Student: What surface does the binder cover on this target, a DUF892 family protein from Flavobacterium sp.?
Target: MITTKNNQPNQNKTDNSFQKHIESKNCNAFLDELIDIYNSEKNLNVTLPEMIKNAHDTETEKALTTHLKFTQEHIKRLEDFFVSINQPVN
Starting binder: MSKSILKILALIKEVLDFVLALLEILQSGDINFDEESIIRYFEKPDKEYEEILKEASPENQKIIKKYWDKQVKDVIKLIKELIKIQKEKK

In silico complex, binder last:
Amino acid sequence: MITTKNNQPNQNKTDNSFQKHIESKNCNAFLDELIDIYNSEKNLNVTLPEMIKNAHDTETEKALTTHLKFTQEHIKRLEDFFVSINQPVN
Amino acid sequence: MSKSILKILALIKEVLDFVLALLEILQSGDINFDEESIIRYFEKPDKEYEEILKEASPENQKIIKKYWDKQVKDVIKLIKELIKIQKEKK
Repeated sequence: MITTKNNQPNQNKTDNSFQKHIESKNCNAFLDELIDIYNSEKNLNVTLPEMIKNAHDTETEKALTTHLKFTQEHIKRLEDFFVSINQPVN
Repeated sequence: MSKSILKILALIKEVLDFVLALLEILQSGDINFDEESIIRYFEKPDKEYEEILKEASPENQKIIKKYWDKQVKDVIKLIKELIKIQKEKK
């Protein structure tokens, strides 16, 4: 396929939008940093359940459970961003 | 799990919320920020980090510092790339 971008007919009239720039191949360093952040969040998503299981008190357990929820929300927001620029990470 | 570890997790979550919000706002339009604004943003989180570090045991200080340095370094690199992208748009 010549184009790898989705066809969105109603784009705002931005002549040089952030999204167009990111979809170009000139943003490798930006995408590398964003992927590093994403991988850190994915790793925390895997390790937090053990930390919760090993918590010694209810306050720690609740705090870590709340943090796991936020970690999962961050992962979703990052995955949505990558889809929006035609660079899905999975 | 000590209170200082939980506090640093919460602080890193707040910093990551900020970065994701910037990213999502940039997709929707036209926000300009510069290095001075970023330095100003980090004044409060940097002070909170130092207070968390001061309250922690020496053993936990090593863990907190390693975690903060890793996560904040990645976030700062990402923000610098975002500023570069903005300058290329003019």

Tutor: A largely helical face, where target Phe18, Phe30, Leu34, Ile37 and Phe81 offer hydrophobic surface near polar His21, Glu33, His67, His74 and Arg77. The binder covers it with its first and third helices. Every structure and effect on binding here is computed, not measured. Each variant is compared with the template, the best design so far.

Student: Binder Ile85, in helix 3, touches target Phe18, His21, Cys27 and Phe30. Does I85Y improve recognition?

Tutor: No, predicted recognition is about the same, so the template stays. Tyrosine hydrogen-bonds to target Ser17 and the Phe18 backbone but leaves Cys27 and Phe30, perhaps an even trade.

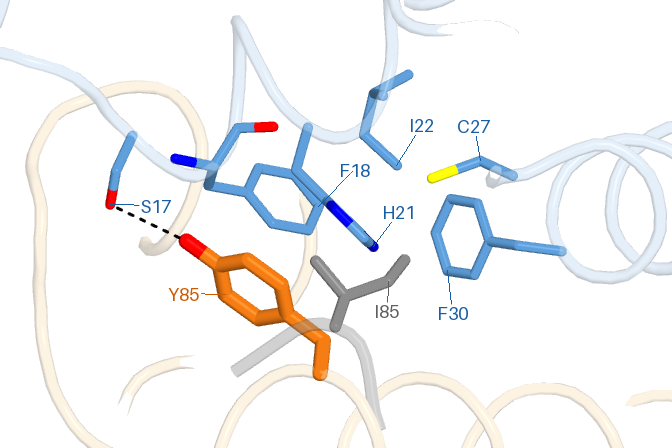
I85Y beside target Phe18, His21 and Phe30, with the old side chain gray, the new one orange and target residues blue. Throughout, dashed lines are the polar contacts of just the one model drawn; the discussion ignores those that don't recur across predictions.

Student: In helix 1, Lys13 lies against target His67, Phe70 and His74, and Leu26 against Phe18. How do K13D and L26M affect the bound state?

Tutor: It is predicted to be stabilised, and both edits enter the template. Asp13 hydrogen-bonds to target His67, while Met26 keeps Phe18 and adds a backbone hydrogen bond to Asn16. A carboxylate may suit the histidine better than lysine does, though either edit could be responsible.

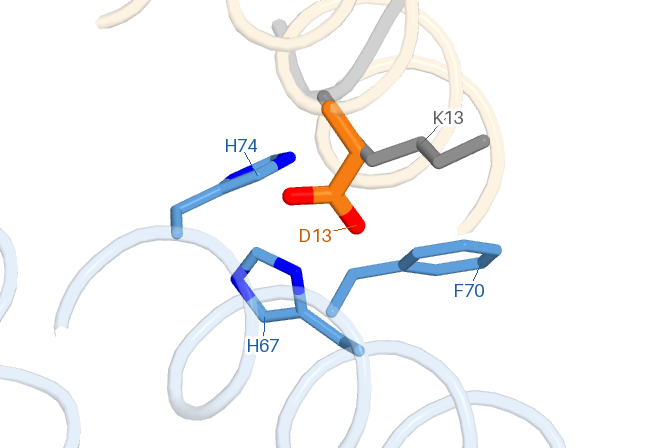
K13D with target His67, Phe70 and His74.

Student: Binder Ile38 has no lasting contact, and Leu78 meets target Phe30, Glu33 and Leu34. Which binds more tightly, the I38V and L78P variant or the template?

Tutor: Neither; the predictions look equivalent, so neither edit is kept. Val38 stays off the target, and Pro78 retains Phe30 and Glu33. Proline usually strains a helix, but seems tolerated here.

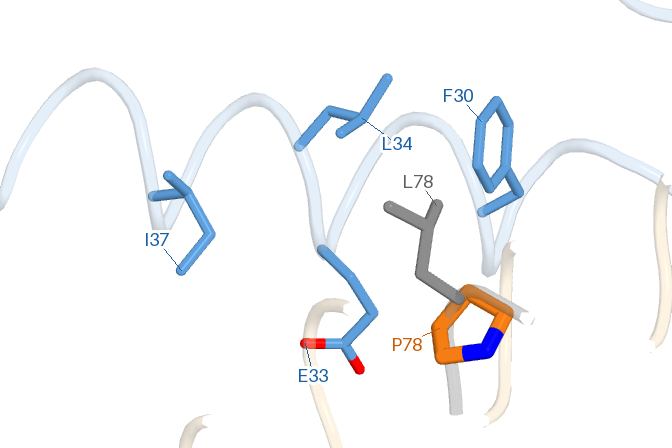
L78P with target Phe30, Glu33 and Leu34.

Student: Lys89, near the binder's end, touches target Ser17. How would K89I change engagement?

Tutor: It strengthens predicted engagement and joins the template. Ile89 contacts target Ser17, Phe18 and His21. A branched hydrophobic side chain probably covers those rings better than a flexible, charged one.

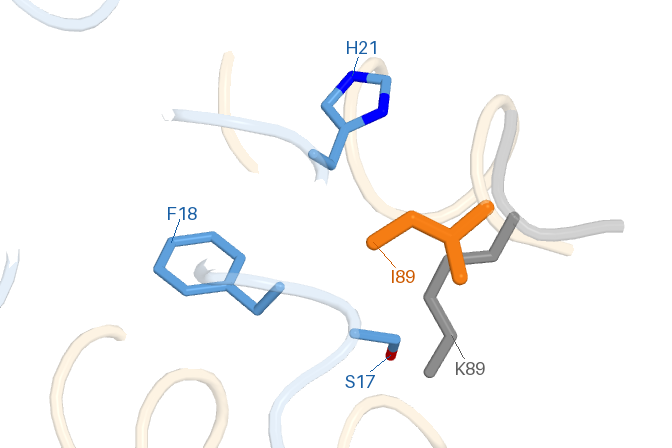
K89I with target Ser17, Phe18 and His21.

Student: Binder Leu16 touches target Ile37, Glu41 and His74. Binder Phe18 has no steady partner, and Asp74 meets target Ile37, near the like-charged Glu33. Do L16A, F18L and D74L improve recognition?

Tutor: No, modelled recognition worsens, and they are dropped. Ala16 reaches only target His74, Leu18 makes no lasting contact, and Leu74 rests against Glu33 and Ile37. Lost bulk at position 16 may outweigh the relief of charge repulsion.

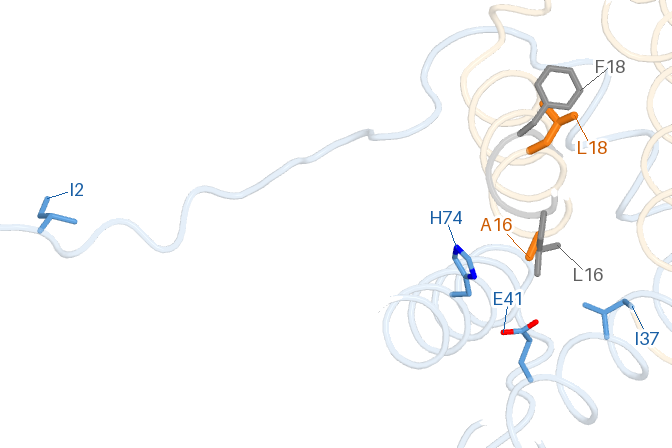
L16A and F18L, with target Ile37, Glu41 and His74.

Student: Binder Glu24 forms a salt bridge with target Arg77, Ser28 has no stable contact, and Ile85 touches Phe18, His21 and Phe30. What do E24Y, S28G and I85F do to the bound state?

Tutor: It is greatly destabilised in the prediction, so none is kept. Tyr24 touches target Arg77 without pairing charges, Gly28 stays clear, and Phe85 trades Phe30 for Ile22 and Cys27. The lost salt bridge is a plausible cause, as is glycine loosening the helix.

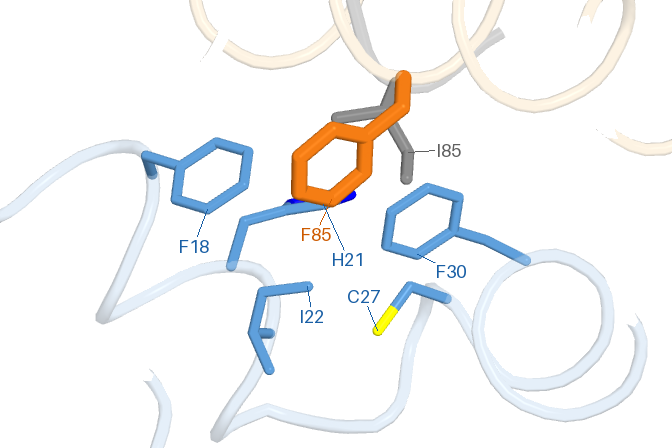
I85F with target Phe18, His21, Ile22, Cys27 and Phe30.

Student: Binder Gln27 touches target Phe18 and Phe81 and hydrogen-bonds to Ser84. Leu78 meets Phe30, Leu34 and Ile37, and Glu81 meets Ala29 and Phe30. Does the variant with Q27N, L78P and E81S bind more tightly than the template?

Tutor: The variant is predicted tighter and becomes the template. Asn27 keeps the old partners and adds hydrogen bonds to target Gln19 and, through backbone, Asn16. Pro78 touches Leu34 and Ile37, and Ser81 hydrogen-bonds to Glu33. The new polar pairings may explain it, though no edit is isolated.

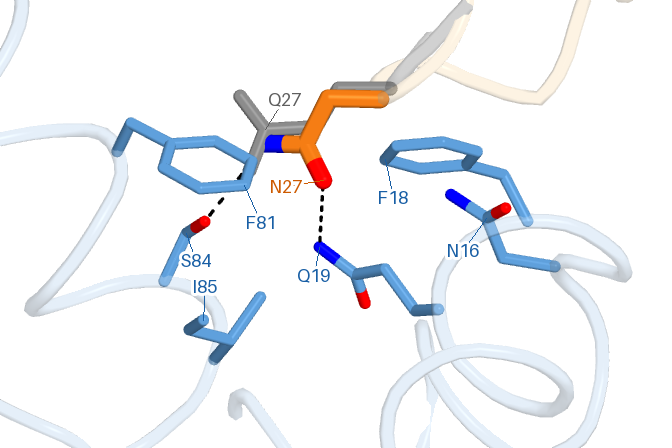
Q27N with target Asn16, Phe18, Gln19, Phe81 and Ser84.

Student: Binder Leu23 contacts target Phe18, Leu34 and Phe81, Leu82 contacts Phe18 and Phe30, and Glu88 hydrogen-bonds to His21. How would L23V, L82F and E88K change engagement?

Tutor: Computed engagement weakens sharply, and the template stands. Val23 touches target Phe30 and Phe81 but loses Phe18 and Leu34, Phe82 loses Phe30, and Lys88 lets go of His21. Disturbed hydrophobic packing and the missing hydrogen bond could both contribute.

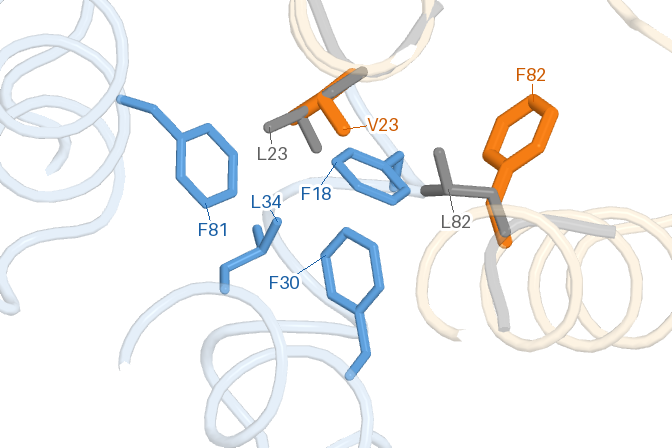
L23V and L82F with target Phe18, Phe30, Leu34 and Phe81.

Student: Ile31, in a binder loop, grazes target Ser17 and Phe18. Asp74 brushes Ile37, and Lys84 has no regular partner. Do I31Y, D74L and K84E improve recognition?

Tutor: No, expected recognition is essentially unaffected, so they are left out. Tyr31 hydrogen-bonds to target Asn16 and the backbone of Ser17 and Phe18, Leu74 meets Asp36 and Ile37, and Glu84 stays unengaged. The added contacts bring no evident gain, perhaps because they are peripheral.

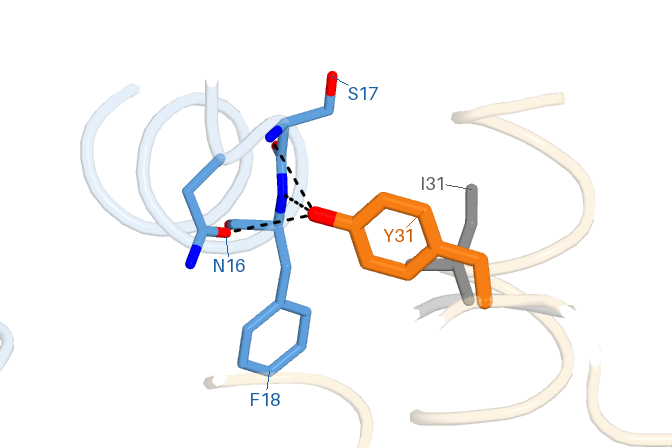
I31Y with target Asn16, Ser17 and Phe18.

Student: Binder Leu6 rests on target Thr60, Ala63 and Leu64, Leu16 on Ile37, Glu41 and His74, and Ile85 on Phe18, His21 and Phe30. What is the impact of L6M, L16I and I85M on the bound state?

Tutor: It is about unaltered in the model, and the template stays. Met6 touches target Glu59 and Ala63, Ile16 only His74, and Met85 keeps isoleucine's partners. Similar-sized hydrophobic residues seem acceptable. Since Ile16 sheds the same contacts as Ala16, that loss alone hardly explains the earlier result.

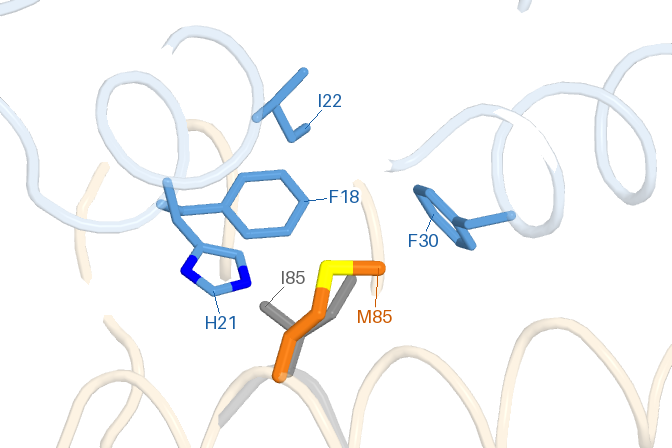
I85M with target Phe18, His21 and Phe30.

Student: Binder Lys7 and Lys73 make no lasting contact, while Asn27 hydrogen-bonds to target Asn16, Gln19 and Ser84. Which binds more tightly, the variant with K7E, N27G and K73V or the template?

Tutor: The template, by prediction, so it stays. Glu7 and Val73 remain unengaged, Gly27 only skims target Asn16, Phe18 and Phe81, and binder Lys3 loses its salt bridge to target Glu59. Removing the amide's hydrogen bonds is the likeliest cause.

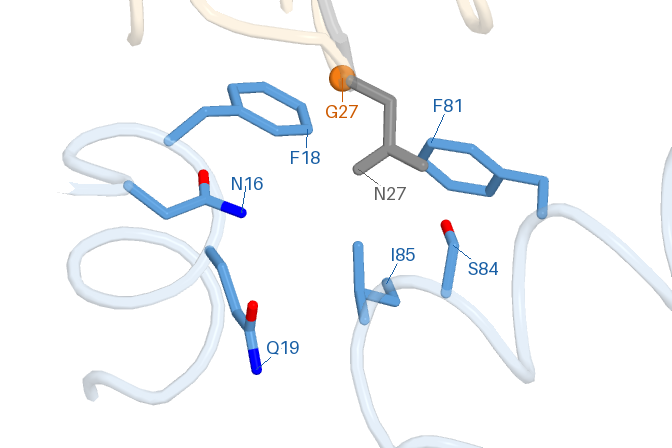
N27G with target Asn16, Phe18, Gln19, Phe81 and Ser84.

Student: Binder Asn27 has that same network, Ile38 is off the interface, and Ser81 touches target Phe30 and hydrogen-bonds to Glu33. How would N27Y, I38V and S81T change engagement?

Tutor: They weaken predicted engagement and are discarded. Tyr27 reaches target Ile85 and still bonds to Asn16 and Ser84, but no longer to Gln19. Thr81 keeps serine's partners and Val38 has none, so suspicion falls on tyrosine.

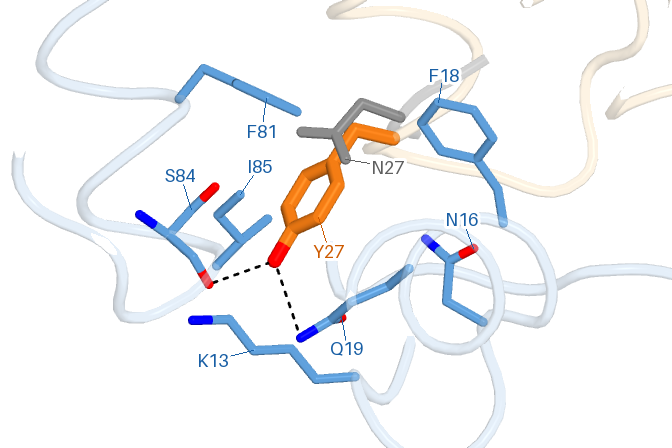
N27Y with target Asn16, Phe18, Gln19, Phe81, Ser84 and Ile85.

Student: Does N27Y alone, replacing the amide beside target Gln19 and Ser84, improve recognition?

Tutor: No, computed recognition worsens, and Asn27 stays. Tyrosine touches target Phe18, Gln19, Phe81, Ser84 and Ile85, but its hydrogen bonds all involve backbone. This site appears to prefer a compact amide's side-chain bonds over broader contact.

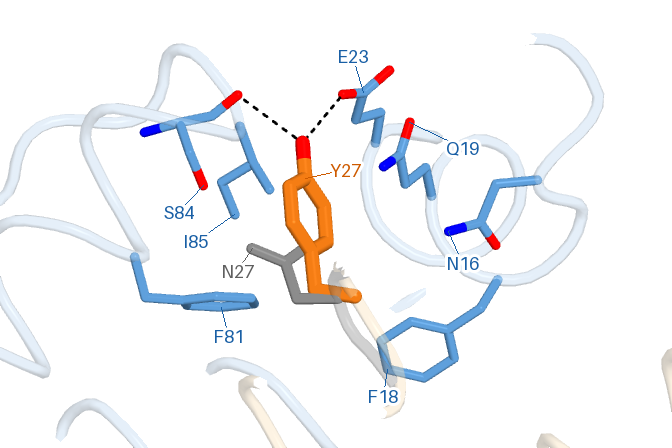
N27Y alone, with target Phe18, Gln19, Phe81, Ser84 and Ile85.

Student: Binder Leu9 lies against target His67, and Asp74 brushes Ile37. How do L9I and D74Q affect the bound state?

Tutor: Its predicted stability hardly changes, so neither is adopted. Ile9 keeps target His67, and Gln74 hydrogen-bonds to Ser40 and the Asp36 backbone. Such bonds may merely replace bonds to water.

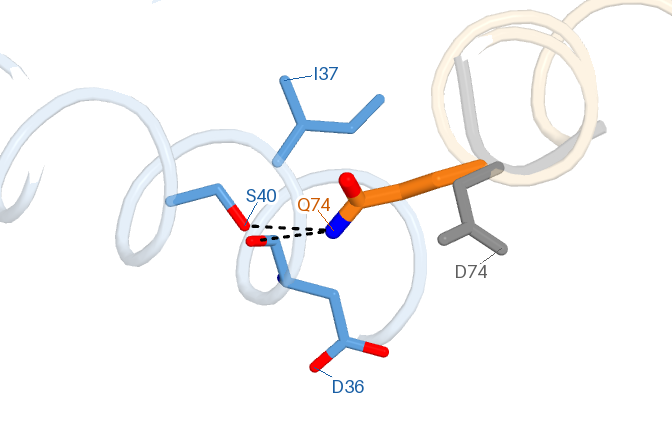
D74Q with target Asp36, Ile37 and Ser40.

Student: Binder Leu16 contacts target Ile37, Glu41 and His74, Ala21 grazes Arg77, and Leu23 contacts Phe18, Leu34 and Phe81. Which binds more tightly, the variant with L16D, A21L and L23F or the template?

Tutor: The template is predicted far tighter and remains. The variant cannot be placed reliably, so its contacts are unknown. Aspartate might repel target Glu41, and phenylalanine might crowd the hydrophobic patch, but both are conjectures.

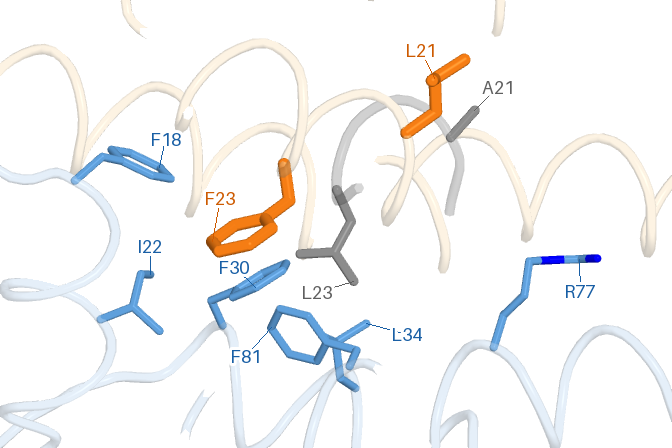
L23F and A21L with target Phe18, Leu34, Arg77 and Phe81.

Student: Binder Ser28 skims target Asn16, Glu88 hydrogen-bonds to His21, and Ile89 touches Ser17 and His21. How would S28L, E88T and I89T change engagement?

Tutor: Modelled engagement becomes much weaker, and none is kept. Leu28 still only skims target Asn16, Thr88 loses the His21 bond, and Thr89 loses Ser17. Threonine is probably too short at 88 and too polar at 89, though the effects cannot be separated.

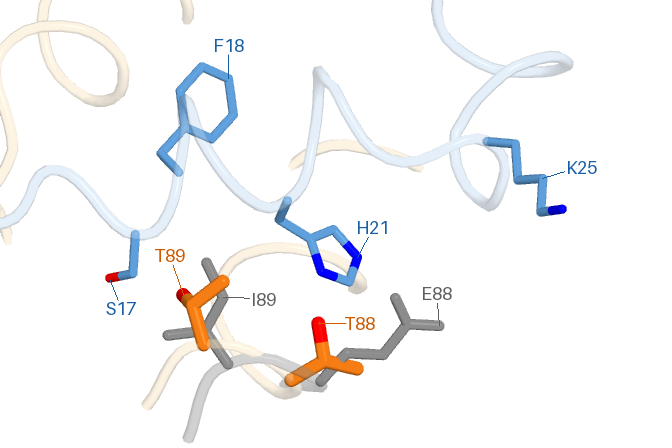
I89T and E88T with target Ser17, Phe18 and His21.

Student: Binder Ser81 touches target Phe30 and hydrogen-bonds to Glu33. Does S81R improve recognition?

Tutor: No, predicted recognition worsens, so serine stays. Arg81 forms a salt bridge with target Glu33, while binder Pro78 shifts from Ile37 to Phe30. Arginine's bulk may disturb the neighbouring packing more than the charge pair repays.

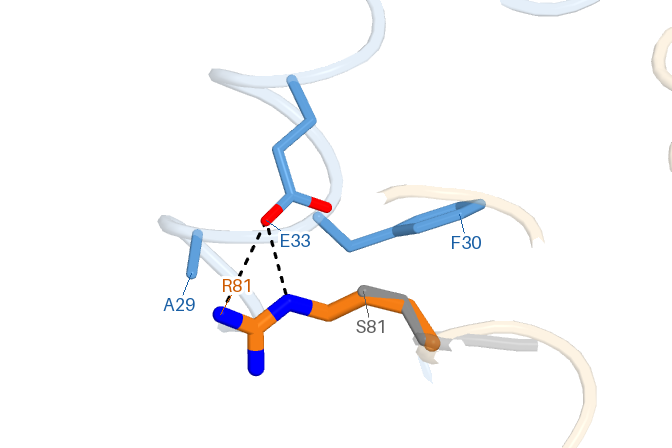
S81R with target Ala29, Phe30 and Glu33.

Student: Which design is best overall?

Tutor: The template carrying K13D, L26M, Q27N, L78P, E81S and K89I. It is predicted to bind far better than the start, with a confidently modelled interface.
Final binder: MSKSILKILALIDEVLDFVLALLEIMNSGDINFDEESIIRYFEKPDKEYEEILKEASPENQKIIKKYWDKQVKDVIKPIKSLIKIQKEIK

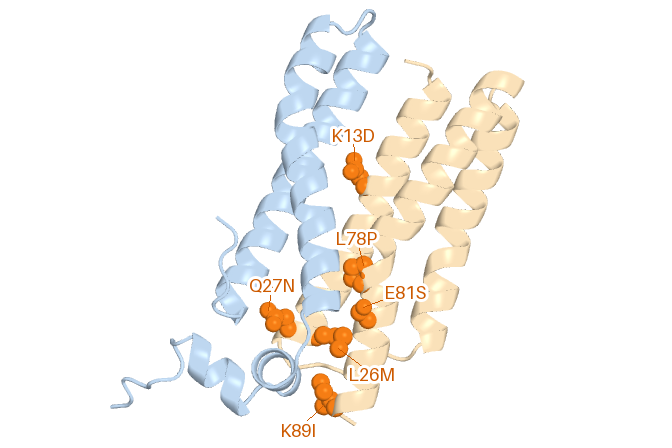
The final complex, with the target pale blue, the binder pale orange and changed side chains as orange spheres.

Student: What does this target want from a binder?

Tutor: The predictions favor medium-sized hydrophobic side chains at binder positions 23, 82 and 85, over the patch formed by target Phe18, Phe30, Leu34 and Phe81, with leucine or isoleucine at 16 and isoleucine at 89. Around these, they favor matched polar partners: binder Asp13 for target His67, Asp17 and Glu24 for Arg77, Asn27 for Gln19 and Ser84, Ser81 for Glu33, and Glu88 for His21.

They argue against tyrosine at 27 and arginine at 81. Less certainly, since these edits come in groups, they argue against shrinking binder residues 16, 23 or 27, putting a charge at 16, or removing the acids at 24 and 88. Extra contacts from positions 31 and 74 bring no clear predicted benefit.